# Designing a minibinder for Spica_0481

The target is the UPF0102 protein Spica_0481, from Spirochaetales.

Target sequence: MNNKKKGQNGEDRAAAYLTAQGYEIIDRNFRSNLGEIDIIAREQDTLVFIEVKAWSYFGMENLEYAVNQQKQQRIIKTAKFFLATHREYNCMTLRFDIIFIGSQGIHHLASAFMERVL

Starting binder: RREELEELRREAKRRFPDVPESDAFHASYILRNFRGGLEARLRVVDANIKDPELRRFLKRRIREIYAQ

This is the structural model for those sequences.
């Protein structure tokens, strides 16, 4: 079965999309004991942490919990670990995006969740 | 408030049927799936809605919903 190839194909498509939009790919599949981040990219002075989600047109009504709060927290914690171990990015603005990949196309949701709460 | 945002989602689809598919997708996510306060939701609208009329409409209506 080709589940690994299917997941990698979607991430490859997301990385290609980001490159075409002018992003620099910094890292992919960054892991820590706190969680994982699919793509880390740079857009000018913004460091962007991207979750890639498979999406089908017939599943639109189920997008309500595409990246739940627990997953968001794991991504945020992993991003902080990345910054602690890659100090060259300490002064950059941070952003957390979701890219939905499907047969019908790609949807890039910028600022899909936030680290900061007032 | 969640009910008001869902009603806005349906209204936006009705009033803006010709916007790009990406705008329709993002508007639905912002109104139905996004979780955050007023400022965060307005920022996500600005970042993801390309049609200027839809963007202006969503921001005004979201502000009205939060003002109640």
């Amino acid at each position: 079965m080709n589940n690994k190839k299917k997941g990698q194909n979607g991430e490859d498509r997301a990385a290609a999309y980001l490159t075409a939009q002018g992003y620099e790919i910094i890292d992919r599949n960054f892991r820590s004991n706190l969680g994982e981040i699919d793509i880390i990219a740079r857009e000018q002075d913004t460091l962007v942490f991207i979750e890639v989600k498979a999406w089908s047109y017939f599943g639109m009504e189920n997008l309500e919990y595409a990246v739940n709060q627990q997953k968001q927290q794991r991504i945020i914690k992993t991003a902080k670990f990345f910054l602690a171990t890659h100090r060259e990015y300490n002064c950059m603005t941070l952003r957390f995006d979701i890219i939905f990949i499907g047969s019908q196309g790609i949807h890039h949701l910028a600022s899909a969740f936030m680290e900061r709460v007032l | 408030r969640r009910e008001e945002l869902e009603e806005l989602r349906r209204e936006a689809k009705r009033r803006f049927p010709d916007v790009p598919e990406s705008d329709a997708f993002h508007a639905s996510y912002i109104l139905r799936n996004f979780r955050g306060g007023l400022e965060a939701r307005l920022r996500v609208v600005d970042a993801n809605i390309k049609d200027p009329e839809l963007r202006r409409f969503l921001k005004r209506r979201i502000r009205e919903i939060y003002a109640q």

Every structure and effect described here comes from a prediction model, and real binding may differ.

## A47S

Would the binder bind better or worse after A47S? Neither: predicted binding is similar. In the binder's third helix, A47 only grazes target A110. Serine also brushes S111, but its hydroxyl finds no hydrogen bond across the interface, and alanine stays.

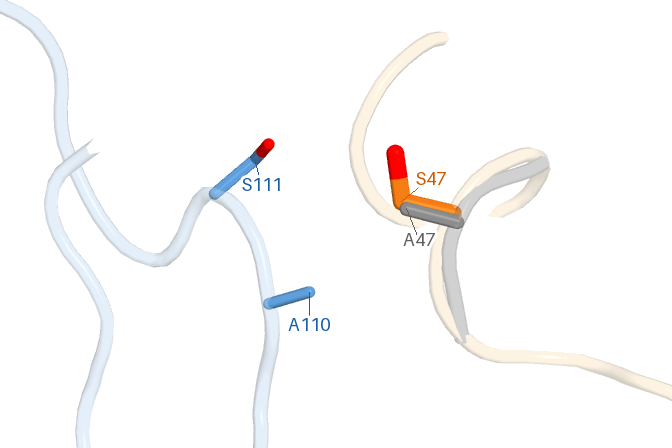
A47S beside target A110 and S111, with the old side chain gray, the new one orange and target residues blue. Each close-up shows one of several predicted models, with close polar atoms joined by dashes; a bond that most other predictions lack is treated as absent in the text.

## E21H

If we make E21H, do we lose affinity? No, we are predicted to keep it. In the binder's second helix, histidine rests against target H107, which glutamate hardly reaches. The closer contact brings no evident gain, so E21 remains.

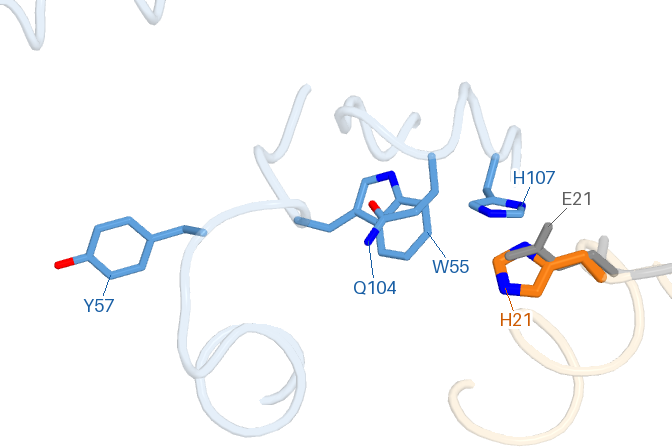
E21H with target W55, Y57, Q104 and H107.

## N48K

Would we regret ordering N48K? Probably, since predicted binding is far worse. From the third helix, N48 lies against target L109 and A110 and hydrogen-bonds to the A110 backbone. With lysine, the model cannot place the binder reliably. A long, charged side chain may not fit where the short amide does.

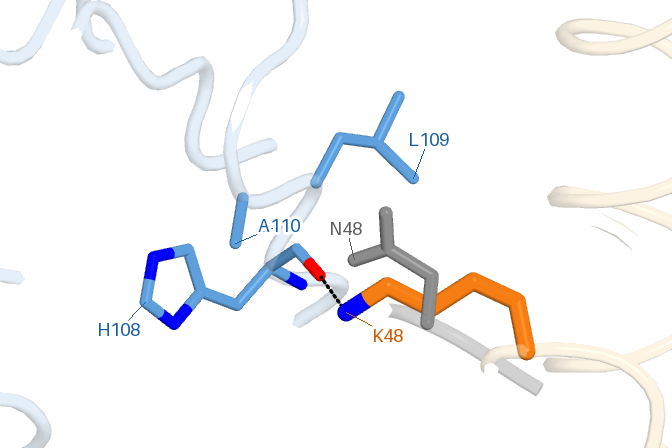
N48K near target H108, L109 and A110.

## H26K

Would H26K disrupt binding? No, it is predicted to enhance it. Both side chains reach from the second helix to hydrogen-bond with the backbone of target H108 and lean on L109, so the contacts alone do not explain the gain. Lysine's charged, flexible tip may make a better donor. This becomes the best design so far.

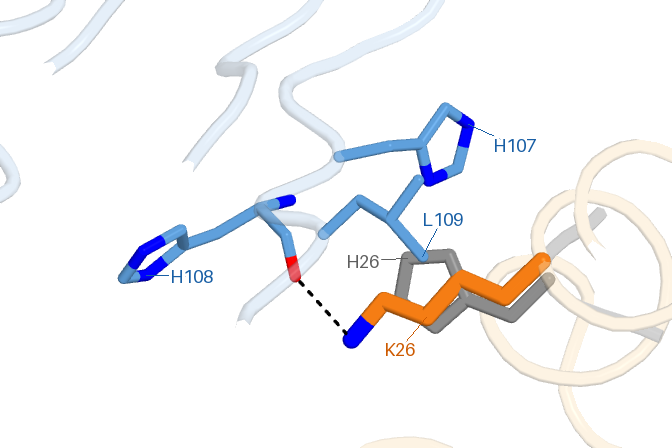
H26K alongside target H107, H108 and L109.

## K26E

Is binding better or worse after K26E? Worse, the model suggests. Glutamate still touches target L109, but its carboxylate cannot donate a hydrogen bond, and the link to the H108 backbone disappears. Binder Y29 gains a bond to the backbone of target A112, apparently too little to compensate. We keep lysine.

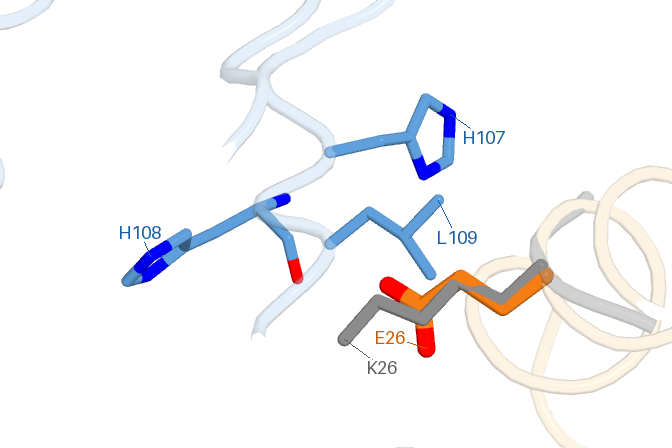
K26E alongside target H107, H108 and L109.

## R2Q

Does R2Q cost us affinity? No, predicted affinity holds. Neither residue makes lasting contact with the target from this spot in the first helix, which may be why the swap matters little. Binder V44 loses touch with target S111 at no evident cost, and R2 stays.

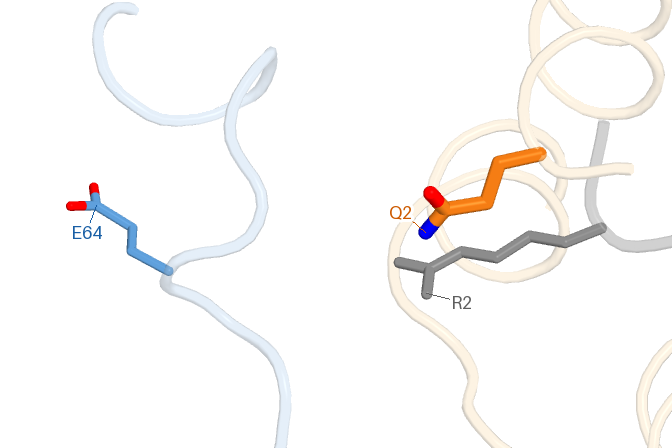
R2Q shown with target E64.

## F25Y

Is F25Y an order we would regret? Probably, as computed binding weakens. F25, in the second helix, nestles among target W55, M60, F100 and H107. Tyrosine loses F100, as does binder Y29, and binder V44 leaves target S111, although Y29 gains a hold on A112. The added hydroxyl seems ill suited to this largely nonpolar patch, so we retain phenylalanine.

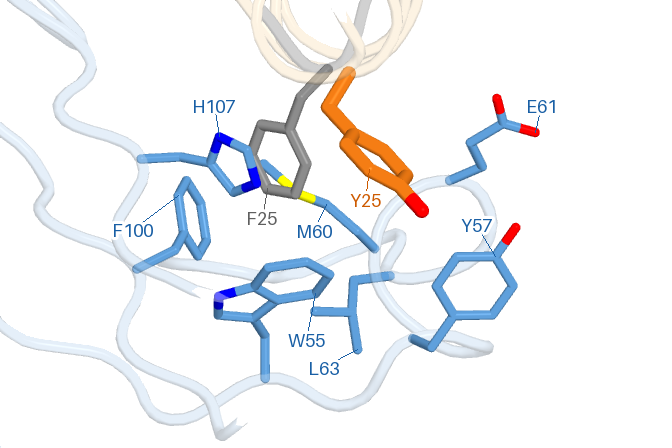
F25Y among target W55, Y57, M60, E61, L63, F100 and H107.

## N33Q

Does N33Q disturb binding? No, predicted binding improves. Late in the second helix, N33 only skims target L63 and Y65. Glutamine, one carbon longer, settles against L63 and hydrogen-bonds to its backbone, so extra reach plausibly helps. Binder K13 also forms a salt bridge with target E61, and binder Y29 touches target A112 and bonds to its backbone. The best design so far now carries H26K+N33Q.

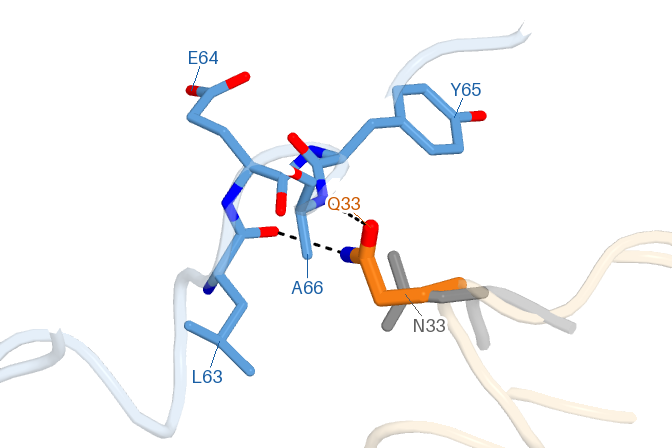
N33Q beside target L63, E64, Y65 and A66.

## N48G

Would the binder hold its target more or less tightly after N48G? Far less tightly, by prediction. Glycine removes the side chain that meets target L109 and A110 and bonds to the A110 backbone, and no dependable bound arrangement emerges. Glycine may also loosen the helix. Taken with lysine, this suggests the site needs asparagine's particular size and bonding, and we leave it in place.

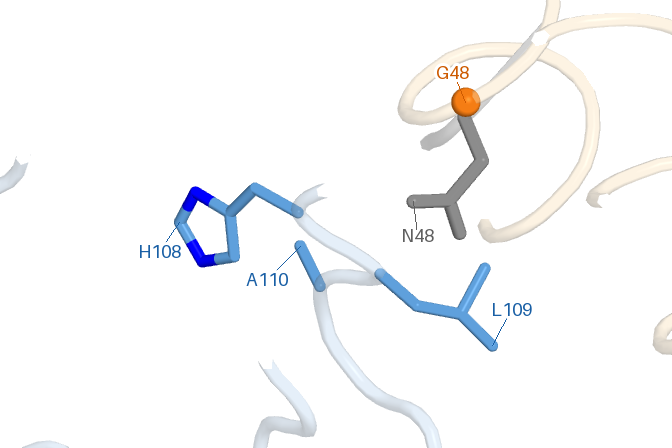
N48G near target H108, L109 and A110.

## K26N

If we make K26N, does affinity drop? Yes, it is expected to fall. Asparagine preserves both the bond to the target H108 backbone and the contact with L109, so those alone are not enough. Elsewhere, binder K13 loses target E61, binder Y29 trades target A112 for M60 and Y65, and binder E21 meets target H107. Lysine's length or charge may matter, and it stays.

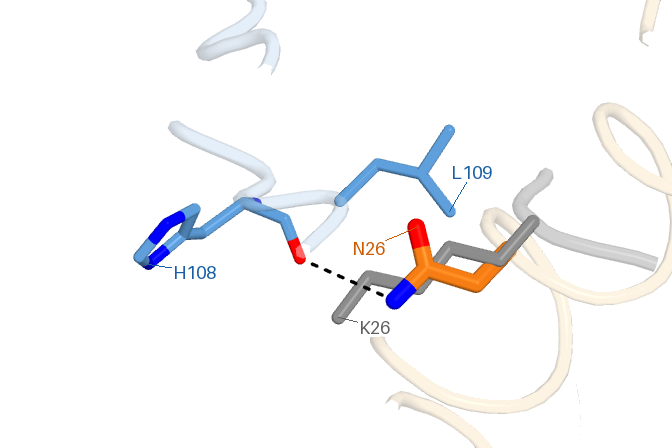
K26N next to target H108 and L109.

## S22D

Would ordering S22D be cause for regret? No, modelled binding strengthens. Early in the second helix, serine scarcely reaches target H107, whereas aspartate sits against it and forms a hydrogen bond. A carboxylate is a natural partner for a histidine ring, which may explain the gain. A salt bridge also appears between binder R32 and target E64. S22D joins the best design so far.

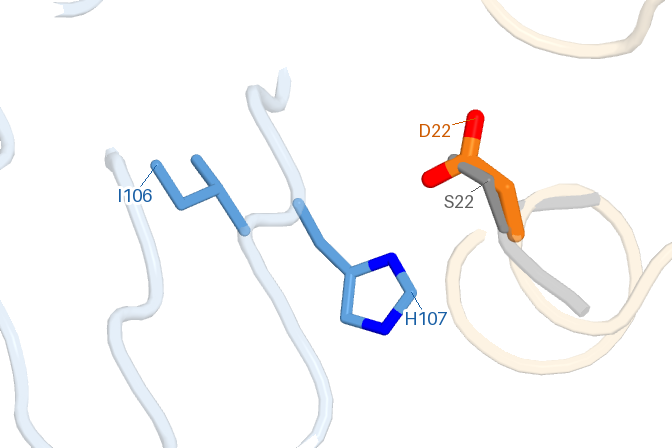
S22D beside target I106 and H107.

## D22H

Would D22H disrupt binding? Yes, the prediction is for weaker binding. Histidine also touches and hydrogen-bonds to target H107, so the contacts leave the loss unexplained. Aspartate's negative charge or compact shape may be what sets it apart, and we keep it.

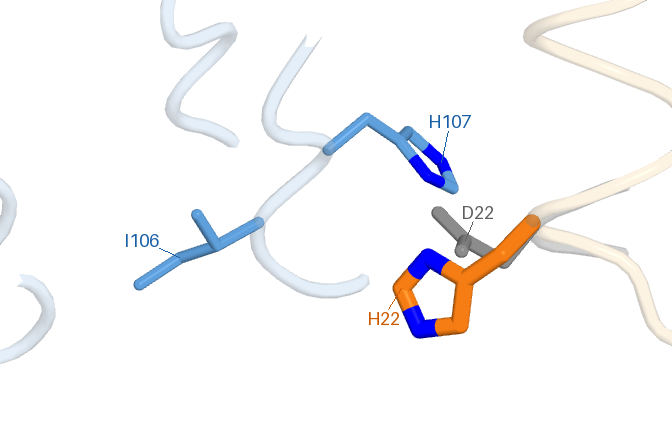
D22H beside target I106 and H107.

## R35E

Do we bind better or worse with R35E? About the same, in the model. In the loop after the second helix, R35 rests on target Q69. Glutamate instead touches N68 and bonds to the Q69 backbone, while its own backbone bonds to Q72. The binder shifts, gaining contacts with target Y65, L109 and M114, but its Y29 lets go of target I98 and A112. Gains and losses seem to cancel, and R35 remains.

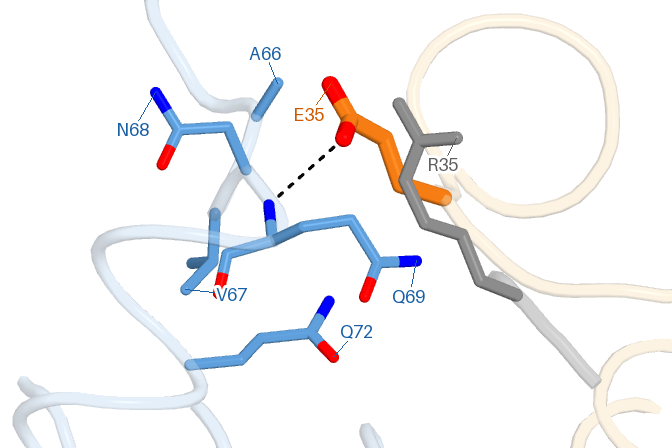
R35E with target A66, V67, N68, Q69 and Q72.

## K26A

Do we give up affinity with K26A? Yes, predicted affinity declines. Alanine cannot supply the bond to the target H108 backbone and only brushes L109. Binder D22 also sits less snugly against target H107, and the R32 bridge to target E64 breaks, despite new contacts from binder E21 and Q33. Lysine's reach appears to be needed, so it stays.

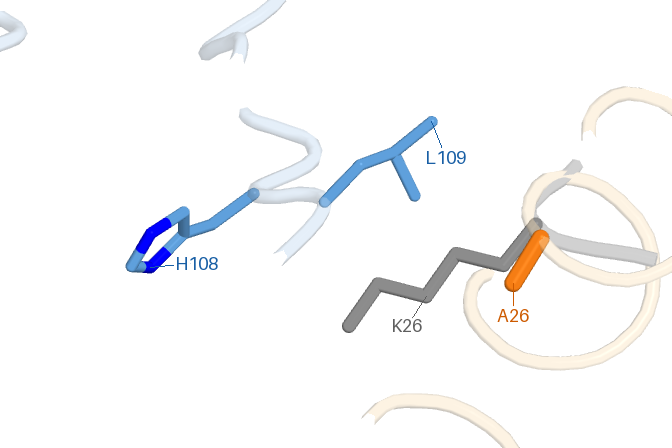
K26A next to target H108 and L109.

## E21D

Might we regret ordering E21D? Not really, as predicted binding is essentially unchanged. E21 now hydrogen-bonds to target H107, which the shorter aspartate only grazes, while binder Q33 picks up target Y65. As with histidine, position 21 seems forgiving, and we stay with glutamate.

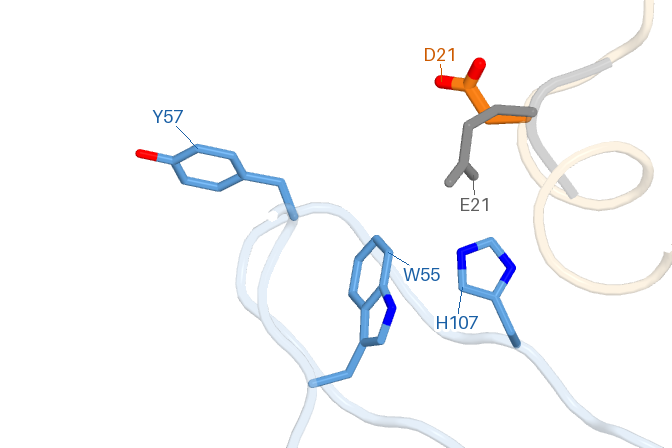
E21D with target W55, Y57 and H107.

## K26E

Does K26E disrupt binding now that D22 and Q33 are present? Yes, and the predicted loss is severe. Where lysine holds target H108 and L109, glutamate leaves the model with no trustworthy complex. Besides lacking a donor, it lies one helical turn from binder D22, so repulsion may add to the damage. K26 is retained.

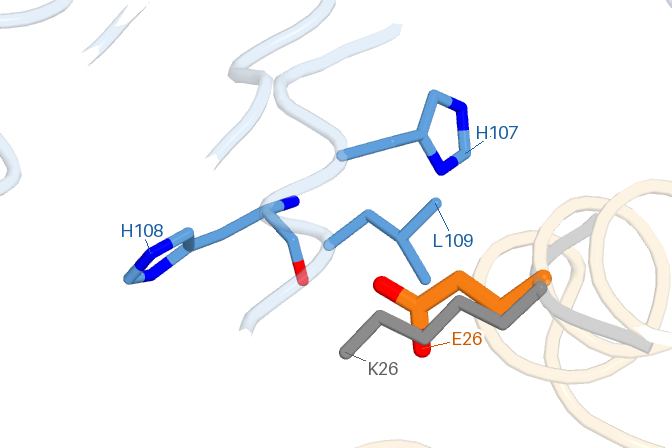
K26E near target H107, H108 and L109.

## F34L

Should binding be better or worse after F34L? Neither, according to the prediction. From the loop, F34 covers target A112 and M114, while the smaller leucine just skims A112. Binder Y29 exchanges target I98 and A112 for a bond to the Y65 backbone, and binder R32 and R43 gain target E61 and S111 respectively. These changes may offset one another, and F34 stays.

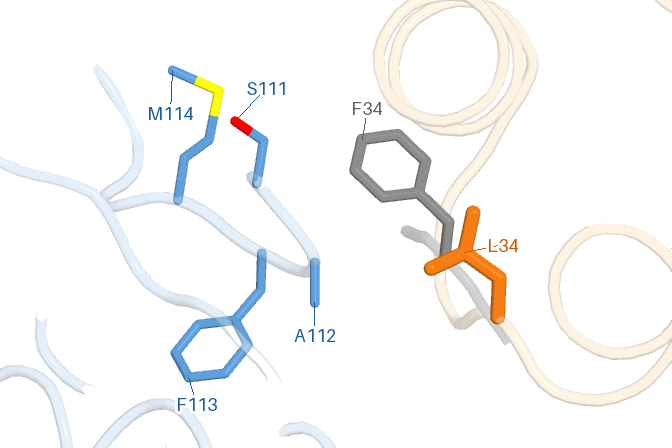
F34L beside target S111, A112, F113 and M114.

## What this target wants

The best design overall carries S22D+H26K+N33Q and is predicted to bind far better than the starting binder, with a confidently modelled interface.

Final binder: RREELEELRREAKRRFPDVPEDDAFKASYILRQFRGGLEARLRVVDANIKDPELRRFLKRRIREIYAQ

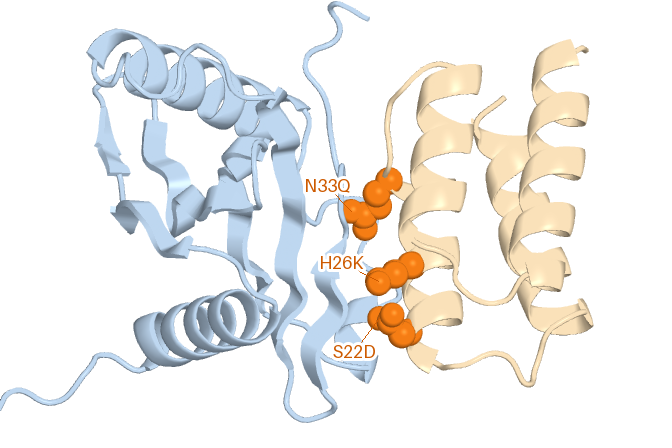
The final complex, with the target pale blue, the binder pale orange and the side chains that differ from the start as orange spheres.

The predictions favor an aromatic center on the binder's second helix. F25 lies among target W55, M60, L63, F100, H107 and L109, and does better without a hydroxyl. Binder Y29, never itself mutated, covers target I98, F100, L109 and A112.

Around that center, they favor specific polar side chains on the binder: aspartate at 22 for target H107, lysine at 26 for the H108 backbone, glutamine at 33 for the L63 backbone, and asparagine at 48 for the A110 backbone. A hydrogen bond alone does not suffice, since histidine at 22 and histidine or asparagine at 26 make one yet fare worse.

Binder positions 2, 21, 34, 35 and 47 tolerate the substitutions tried, even though R2 forms a salt bridge with target E64 in the final model. The predictions argue most strongly against lysine or glycine at 48 and glutamate at 26, and also against alanine at 26 and tyrosine at 25.